# Shaping a minibinder against a DUF6878 protein

The surface covered by the binder had two parts: a helix near the target's N terminus, bearing hydrophobic side chains and an acidic tip, and a group of loops mixing polar and aromatic residues. The target was a DUF6878 domain-containing protein from Sphingomonadales, and the 68-residue minibinder met it with two helices joined by a loop. All structures and binding effects were computed, not measured.

Target sequence: MTDIQAAMVDFAARQAERAAQADTRLQHLKQALIPQLRQAGIDTVEIRFDGYGDSGAIEEIECRDAAGQALACPEMFVAIVPDGDAAAAGEPKQETLNGALESLGYLALERHHPGWEINDGASGALMIDVGTATFMLECSLRYTGYEEHSTEL

Starting binder: GPLTAAEIEEKLRIARELREEYYALQARLNAEASVSDRLIRDRKATRFILAFFKWYIEQLEERRRALQ

In silico complex, binder last:
Amino acid sequence: MTDIQAAMVDFAARQAERAAQADTRLQHLKQALIPQLRQAGIDTVEIRFDGYGDSGAIEEIECRDAAGQALACPEMFVAIVPDGDAAAAGEPKQETLNGALESLGYLALERHHPGWEINDGASGALMIDVGTATFMLECSLRYTGYEEHSTEL
Amino acid sequence: GPLTAAEIEEKLRIARELREEYYALQARLNAEASVSDRLIRDRKATRFILAFFKWYIEQLEERRRALQ
Repeated sequence: MTDIQAAMVDFAARQAERAAQADTRLQHLKQALIPQLRQAGIDTVEIRFDGYGDSGAIEEIECRDAAGQALACPEMFVAIVPDGDAAAAGEPKQETLNGALESLGYLALERHHPGWEINDGASGALMIDVGTATFMLECSLRYTGYEEHSTEL
Repeated sequence: GPLTAAEIEEKLRIARELREEYYALQARLNAEASVSDRLIRDRKATRFILAFFKWYIEQLEERRRALQ
């Protein structure tokens, strides 16, 4: 039991450090993404996700212009600060716009709903309003409910 | 010191048993009809503990494979 308690303390410390790093990287991603989305004529982005049974993924990224017309995610590049402890002050690298949006989705989920894919999991979307630079994570955490019955035979 | 294969198996057995207890707790918390601040906190804590056990068991399984 002491061994598990020590491992839990270590896990909690790791999660707190990851959270602090994630907050910084979320800010950098938001700052890098908005200008490129505006240049591409994109007004809204919806990054849909679904997680269940210890498995989860970004399912779809949908971009729309100001008229509400769906757009293919354009072949553009975004300068992103690399992931990892040693790379916190590292050189920016180029990512595709779609890759950067995926990274944003996973990072937001890891930051705000760690374990979102476990058991019943979660589903939802990260919504971007490019005009206001508003990022909203809409997450529905699923629960299994039970209706219990007893019948004597 | 370094863990033996037997010690790893014992830790896995204990960890899996505890994880099952927290799965059962999660099911009970999910069956609650009334939502309160305490219920919300307990659900959140339970999800965190289950995430810990997933990680911990994965670490032990990796160490077991390294001994083989």

Each mutant was made from, and compared with, the best design so far, called the reference. Replaced residues always belonged to the binder.

## 1. Positions 26, 48 and 50

The first mutant had leucine in place of Gln26, asparagine in place of Phe48 and alanine in place of Leu50. On the target, Gln26 had hydrogen-bonded to Asn119, Phe48 had rested against Phe11 and Ala12, and Leu50 had grazed Ile118 and Asn119.

The combination was predicted to strengthen binding and became the reference. Leu26 lay against target Ile118 and Asn119, while Asn48 brushed target Pro114 and Ala50 brushed Ile118. Elsewhere, binder Tyr23 gained a hydrogen bond to target Asp54, and binder Ile14 and Leu18 took over from Phe52 against target Ile4. Leucine's hydrophobic fit with Ile118 may have helped, but no replacement was tested alone.

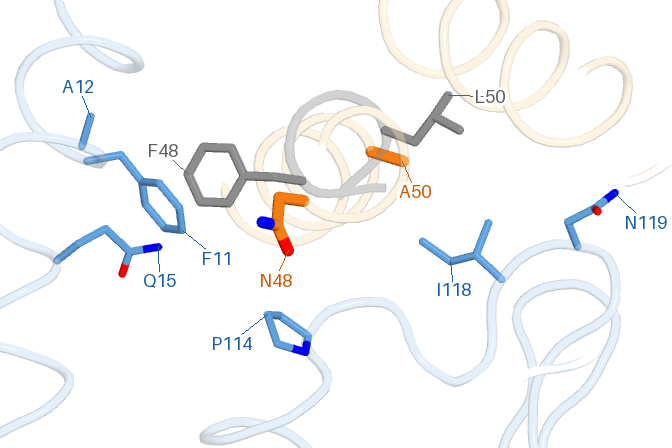
Asparagine in place of Phe48 and alanine in place of Leu50, with old side chains gray, new ones orange, and target residues including Phe11, Pro114 and Ile118 blue. Dashes in these pictures mark polar contacts in a single prediction; the text follows the consensus of the predictions, so the two can differ.

## 2. Positions 1, 25 and 27

Next came serine in place of Gly1, glutamate in place of Leu25 and arginine in place of Ala27. Only Ala27 had reached the target, lightly, at Asn119.

Predicted binding was essentially unchanged, and the reference stayed. Arg27 leaned on target Asn119 and binder Arg47 met target Pro114, without evident net benefit. Positions 1 and 25 still made no lasting contact.

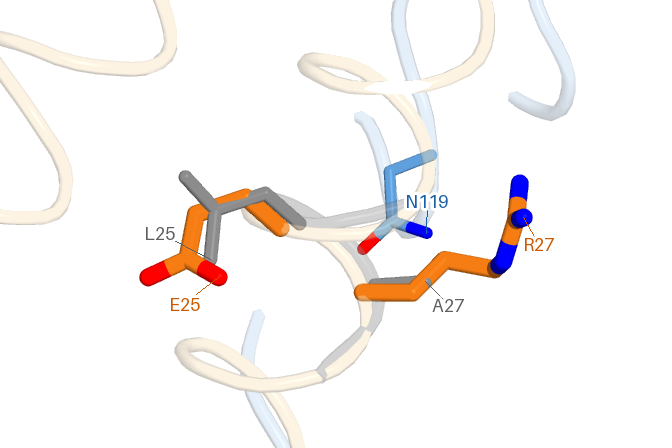
Arginine in place of Ala27 and glutamate in place of Leu25, with target Asn119.

## 3. Positions 47, 52 and 54

This mutant carried glutamate in place of Arg47, glycine in place of Phe52 and arginine in place of Lys54. Arg47 had lain against target Gly115 and Leu141, and Phe52 against target Ala7, Met8 and Phe11. Lys54 had formed salt bridges with target Asp54 and Glu117.

These replacements were predicted to weaken binding greatly and were dropped. No reliable complex emerged. Glutamate may have been repelled by nearby acidic target residues, and glycine may have destabilized the binder's second helix.

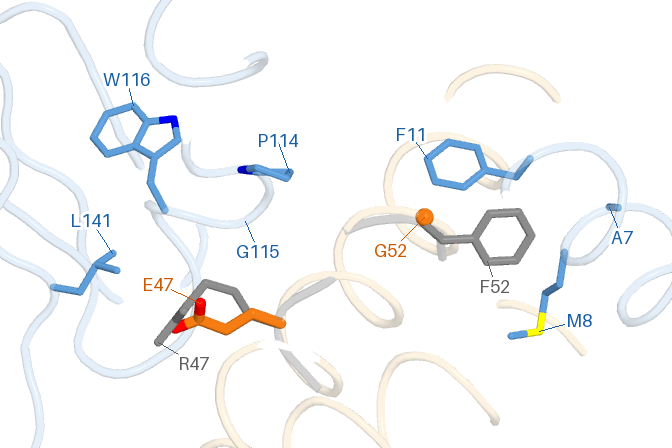
Glycine in place of Phe52 and glutamate in place of Arg47, overlaid on the reference pose beside target Met8, Phe11, Gly115 and Leu141.

## 4. Positions 15, 33 and 43

The replacements were tryptophan in place of Ala15, tyrosine in place of Ala33 and aspartate in place of Arg43. Ala15 had grazed target Ile4, while Ala33, in the connecting loop, had touched target Tyr146, and Arg43 target Tyr143.

Predicted binding weakened sharply, so the reference stood. The binder could not be placed with confidence. Large rings may not have fitted where alanines had sat, and aspartate lacked arginine's reach toward Tyr143.

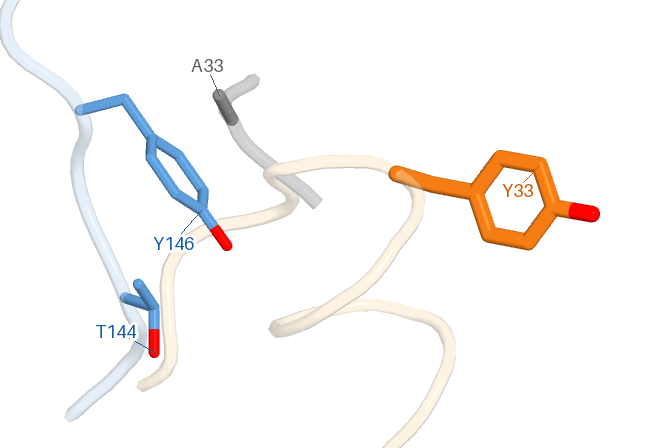
Tyrosine in place of Ala33, superimposed on the reference pose near target Thr144 and Tyr146.

## 5. Position 66

Arginine was put in place of Ala66, which lay near the end of the second helix without steady target contact.

The prediction showed little change in binding, and alanine was retained. Arg66 also stayed clear of the target, probably explaining the indifference, although binder Ala33 lost its contact with target Tyr146.

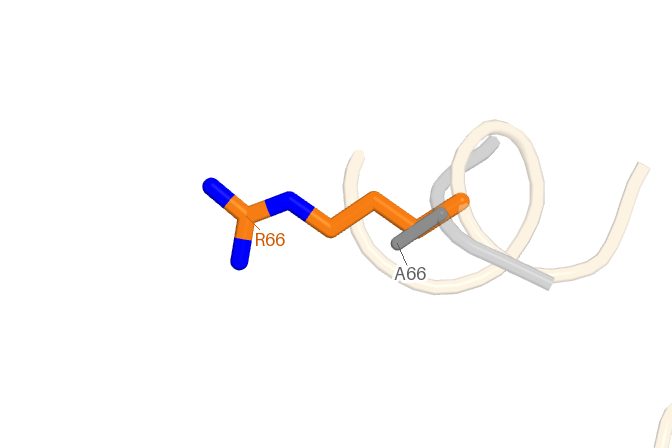
Arginine in place of Ala66, with no target residue near enough to draw.

## 6. Position 52

Tyrosine in place of Phe52 added a hydroxyl to the ring that had rested on target Ala7, Met8 and Phe11.

This replacement was predicted to weaken binding severely and was discarded. With no dependable pose, the cause could only be inferred: this hydrophobic face may have had no room for a longer ring with a polar tip.

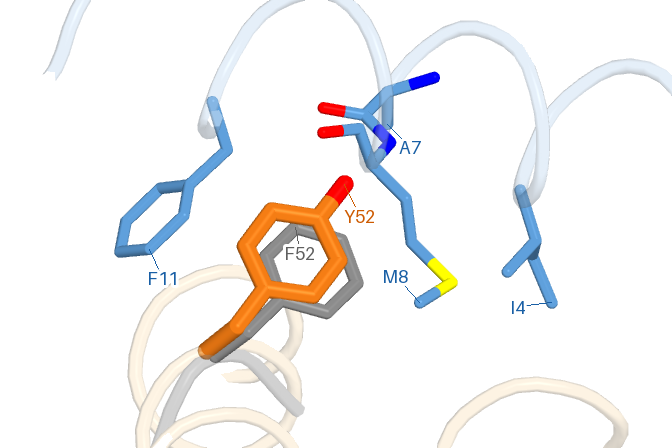
Tyrosine in place of Phe52, overlaid on the reference pose with target Ile4, Ala7, Met8 and Phe11.

## 7. Positions 11, 18 and 59

This mutant had alanine in place of Lys11, glutamine in place of Leu18 and glutamate in place of Gln59. Lys11 had formed a salt bridge with target Asp3, Leu18 had lain against target Ile4, and Gln59 had lacked a steady partner.

Binding was predicted to strengthen, and all three replacements entered the reference. Ala11 and Gln18 only skimmed the former partners, and Glu59 made no lasting contact. The contacts did not explain the gain.

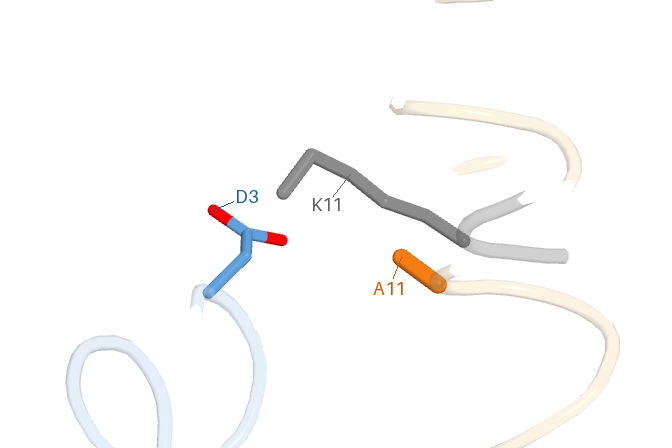
Alanine in place of Lys11, beside target Asp3.

## 8. Positions 31, 35 and 43

In and around the connecting loop came serine in place of Ala31, phenylalanine in place of Val35 and asparagine in place of Arg43. The backbone of Ala31 had hydrogen-bonded to target Tyr146, and the other two had touched target Tyr143.

A large predicted weakening of binding ruled the mutant out. Phe35 still met Tyr143, but Asn43 did not, and the hydrogen bond from position 31 vanished. Binder Ala33 also left target Tyr146, and binder Arg47 traded its contact with target Leu141 for hydrogen bonds to the target backbone. A looser hold on the target tyrosines was a plausible cause.

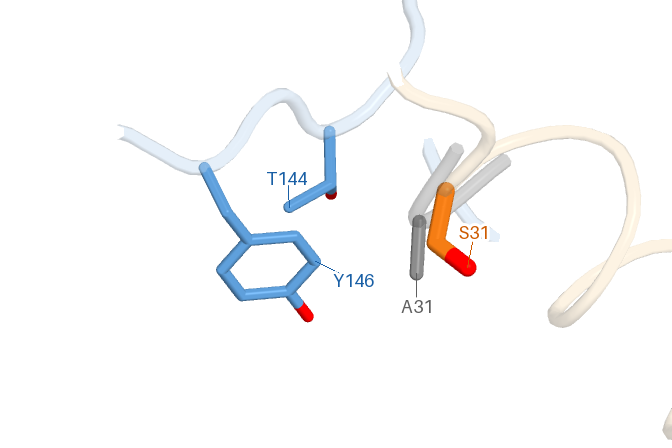
Serine in place of Ala31, with target Thr144 and Tyr146.

## 9. Positions 23, 30 and 33

Valine in place of Tyr23 was combined with serine in place of Asn30 and leucine in place of Ala33. Tyr23 had hydrogen-bonded to target Asp54 and covered target Ile118. Asn30 had hydrogen-bonded to target Asn119 and, backbone to backbone, Thr144, while touching Asp120 and Tyr143. Ala33 had met target Tyr146.

The set was predicted to weaken binding greatly and was not kept. No trustworthy pose was found. Valine and serine were probably too short to preserve the side-chain hydrogen bonds, though leucine's bulk could also have contributed.

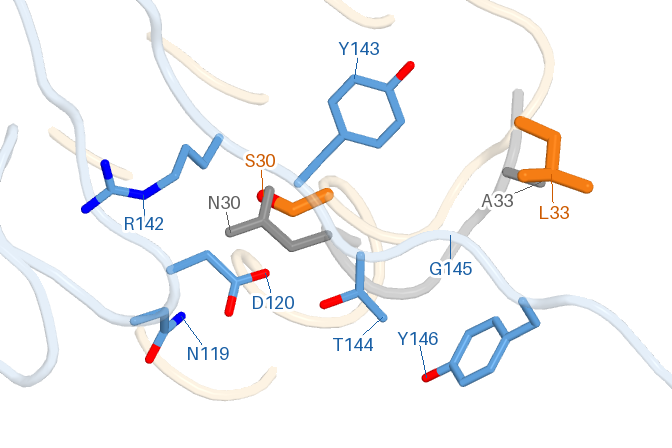
Serine in place of Asn30 and leucine in place of Ala33, with target Asn119, Asp120, Tyr143 and Tyr146.

## 10. Position 23

Lysine in place of Tyr23 changed only the first-helix residue that had engaged target Asp54 and Ile118.

Predicted binding weakened, and tyrosine stayed. Lys23 still touched Ile118, and both it and binder Arg19 formed salt bridges with Asp54. Its backbone hydrogen-bonded to target Asn119, but binder Leu26 and Asn30 lost their interactions with that residue, and binder Ala33 left target Tyr146. The added charge pairs apparently could not replace a rigid ring that helped seat its neighbours.

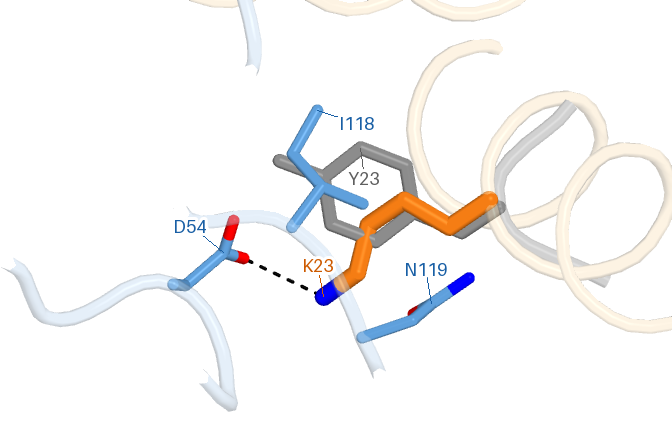
Lysine in place of Tyr23, with target Asp54, Ile118 and Asn119.

## 11. Positions 3, 47 and 56

Here the binder carried lysine in place of Leu3, tryptophan in place of Arg47 and methionine in place of Tyr56. Leu3 had grazed target Asp3, and Arg47 had lain along target Gly115 and Leu141. Tyr56 had hydrogen-bonded to target Asp3 and touched Ile4 and Ala7.

Much weaker binding was predicted, leaving the reference unchanged. The complex could not be modelled confidently. Tryptophan may have been too broad for arginine's site, and methionine could not reproduce tyrosine's hydrogen bonding.

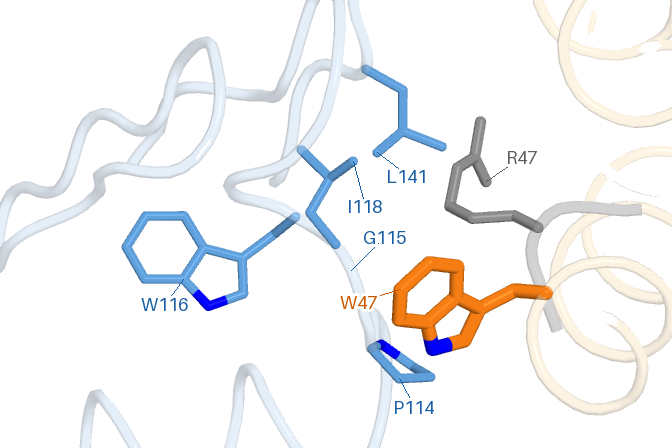
Tryptophan in place of Arg47, with target Pro114, Gly115, Ile118 and Leu141.

## 12. Positions 3, 23 and 50

Asparagine in place of Leu3 accompanied arginine in place of Tyr23 and isoleucine in place of Ala50. Tyr23 had held target Asp54 and Ile118, whereas Leu3 and Ala50 had merely brushed target Asp3 and Ile118, respectively.

The mutant was set aside because predicted binding weakened steeply. It had no reliable pose. Losing Tyr23 probably contributed, as in mutant 10, and branched isoleucine may have crowded Ile118.

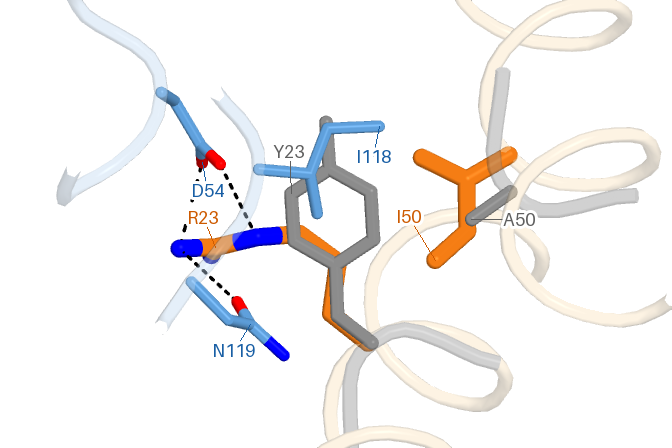
Arginine in place of Tyr23 and isoleucine in place of Ala50, with target Asp54, Ile118 and Asn119.

## 13. Positions 3, 35 and 54

The replacements were phenylalanine in place of Leu3 and leucine in place of both Val35 and Lys54. Leu3 had skimmed target Asp3, and Val35 had met target Tyr143. Lys54 had paired with target Asp54 and Glu117 and hydrogen-bonded to the Asp54 backbone.

Together they were predicted to weaken binding greatly, and none was kept. The binder's placement became uncertain. Leucine at position 54 offered the acidic pair neither charge nor a side-chain hydrogen bond, a likely cause that was not isolated.

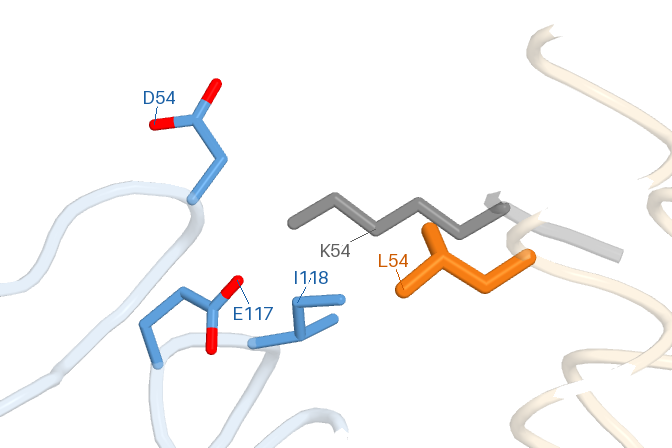
Leucine in place of binder Lys54, with target Asp54, Glu117 and Ile118.

## 14. Positions 27, 32 and 47

This mutant had serine in place of Ala27, aspartate in place of Glu32 and lysine in place of Arg47. Ala27 had grazed target Asn119, Glu32 had grazed target Tyr143 and Thr144, and Arg47 had rested on target Gly115 and Leu141.

Binding was predicted to weaken, so the reference remained. Lys47 made only glancing contacts, and Asp32 and binder Val35 lost touch with target Tyr143. Since every charge was conserved, side-chain shape and reach probably mattered.

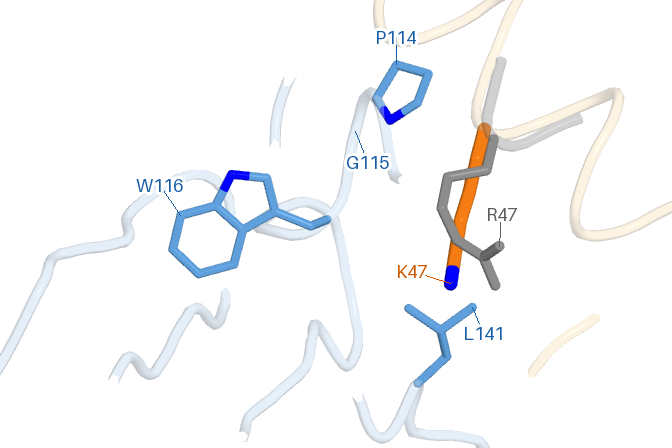
Lysine in place of Arg47, with target Pro114, Gly115 and Leu141.

## 15. Position 52

Serine in place of Phe52 removed the ring that had lain against target Ala7, Met8 and Phe11.

The replacement was predicted to strengthen binding greatly, and this mutant became the reference. Ser52 only brushed target Phe11, but the surrounding contacts rearranged. Binder Leu3 reached target Ala7, and binder Glu7 and Glu10 took over from Ile14 and Phe53 against target Ile4. Binder Tyr56 now lay on target Met8 and Phe11, and binder Glu59 formed a salt bridge with target Arg14.

A small residue probably let the target helix settle differently, consistent with the poor showing of bulkier tyrosine. Glycine in mutant 3 was also small, but it favors helices less and had come with two other replacements.

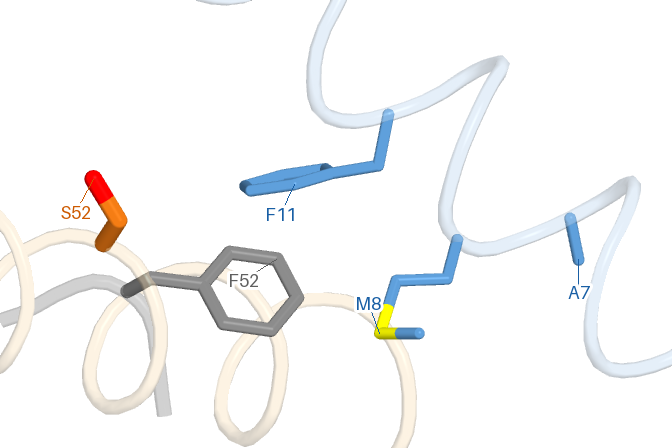
Serine in place of Phe52, with target Ala7, Met8 and Phe11.

## 16. Positions 26, 30 and 47

Phenylalanine in place of Leu26 joined serine in place of Asn30 and methionine in place of Arg47. Leu26 had covered target Ile118 and Asn119, Asn30 had linked the target loops bearing Asn119 and Thr144, and Arg47 had touched target Gly115 and Leu141.

Predicted binding became far weaker, and the reference was retained. No convincing complex was obtained. Serine at position 30 had also appeared in mutant 9, suggesting that asparagine mattered, although neither mutant isolated it.

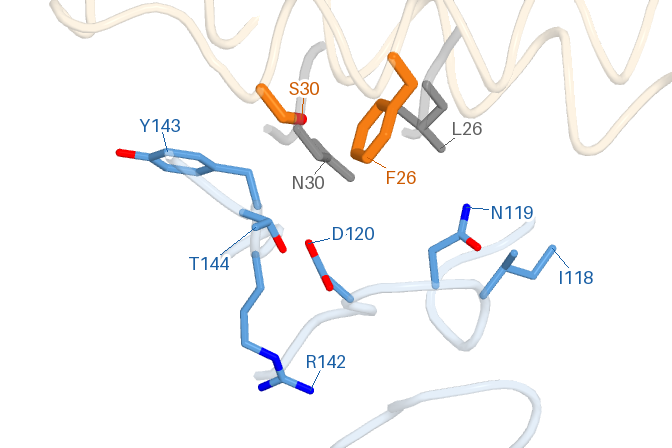
Serine in place of Asn30 and phenylalanine in place of Leu26, with target Ile118, Asn119, Tyr143 and Thr144.

## The resulting design and the target's preferences

Mutant 15 was the best overall, with a confidently modelled interface and far stronger predicted binding than the start. It carried Ala11, Gln18, Leu26, Asn48, Ala50, Ser52 and Glu59.

Final binder: GPLTAAEIEEALRIAREQREEYYALLARLNAEASVSDRLIRDRKATRNIAASFKWYIEELEERRRALQ

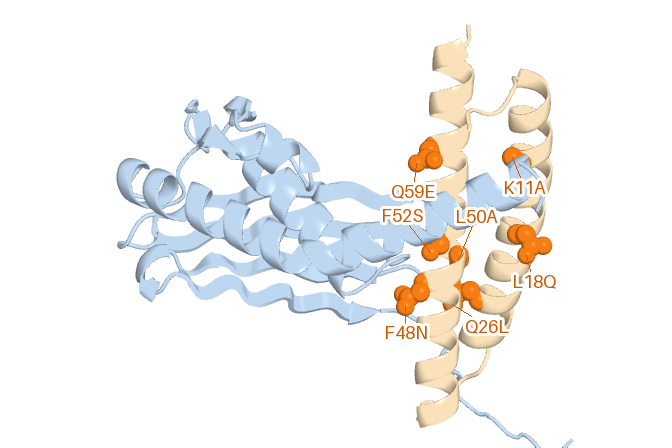
The final complex, with the target pale blue, the binder pale orange and side chains differing from the start as orange spheres.

Along the target loops, the predictions favored a binder with a hydrogen-bonding ring at position 23, against target Asp54 and Ile118. They also favored leucine at 26 beside Ile118, asparagine at 30 bridging the loops, arginine at 47 along target Gly115 and Leu141, and lysine at 54 facing target Asp54 and Glu117. On the binder, compact Ala33 and Val35 and long Arg43 held target Tyr143 and Tyr146. Apart from Tyr23, these preferences rested on combined replacements.

Against the target helix, the predictions favored small serine at binder position 52, with Tyr56 covering the hydrophobic face and Glu59 pairing with target Arg14. They disfavored an aromatic ring at 52, lysine at 23, and combinations that shortened Asn30 or Arg43, replaced Arg47 or removed the charge of Lys54.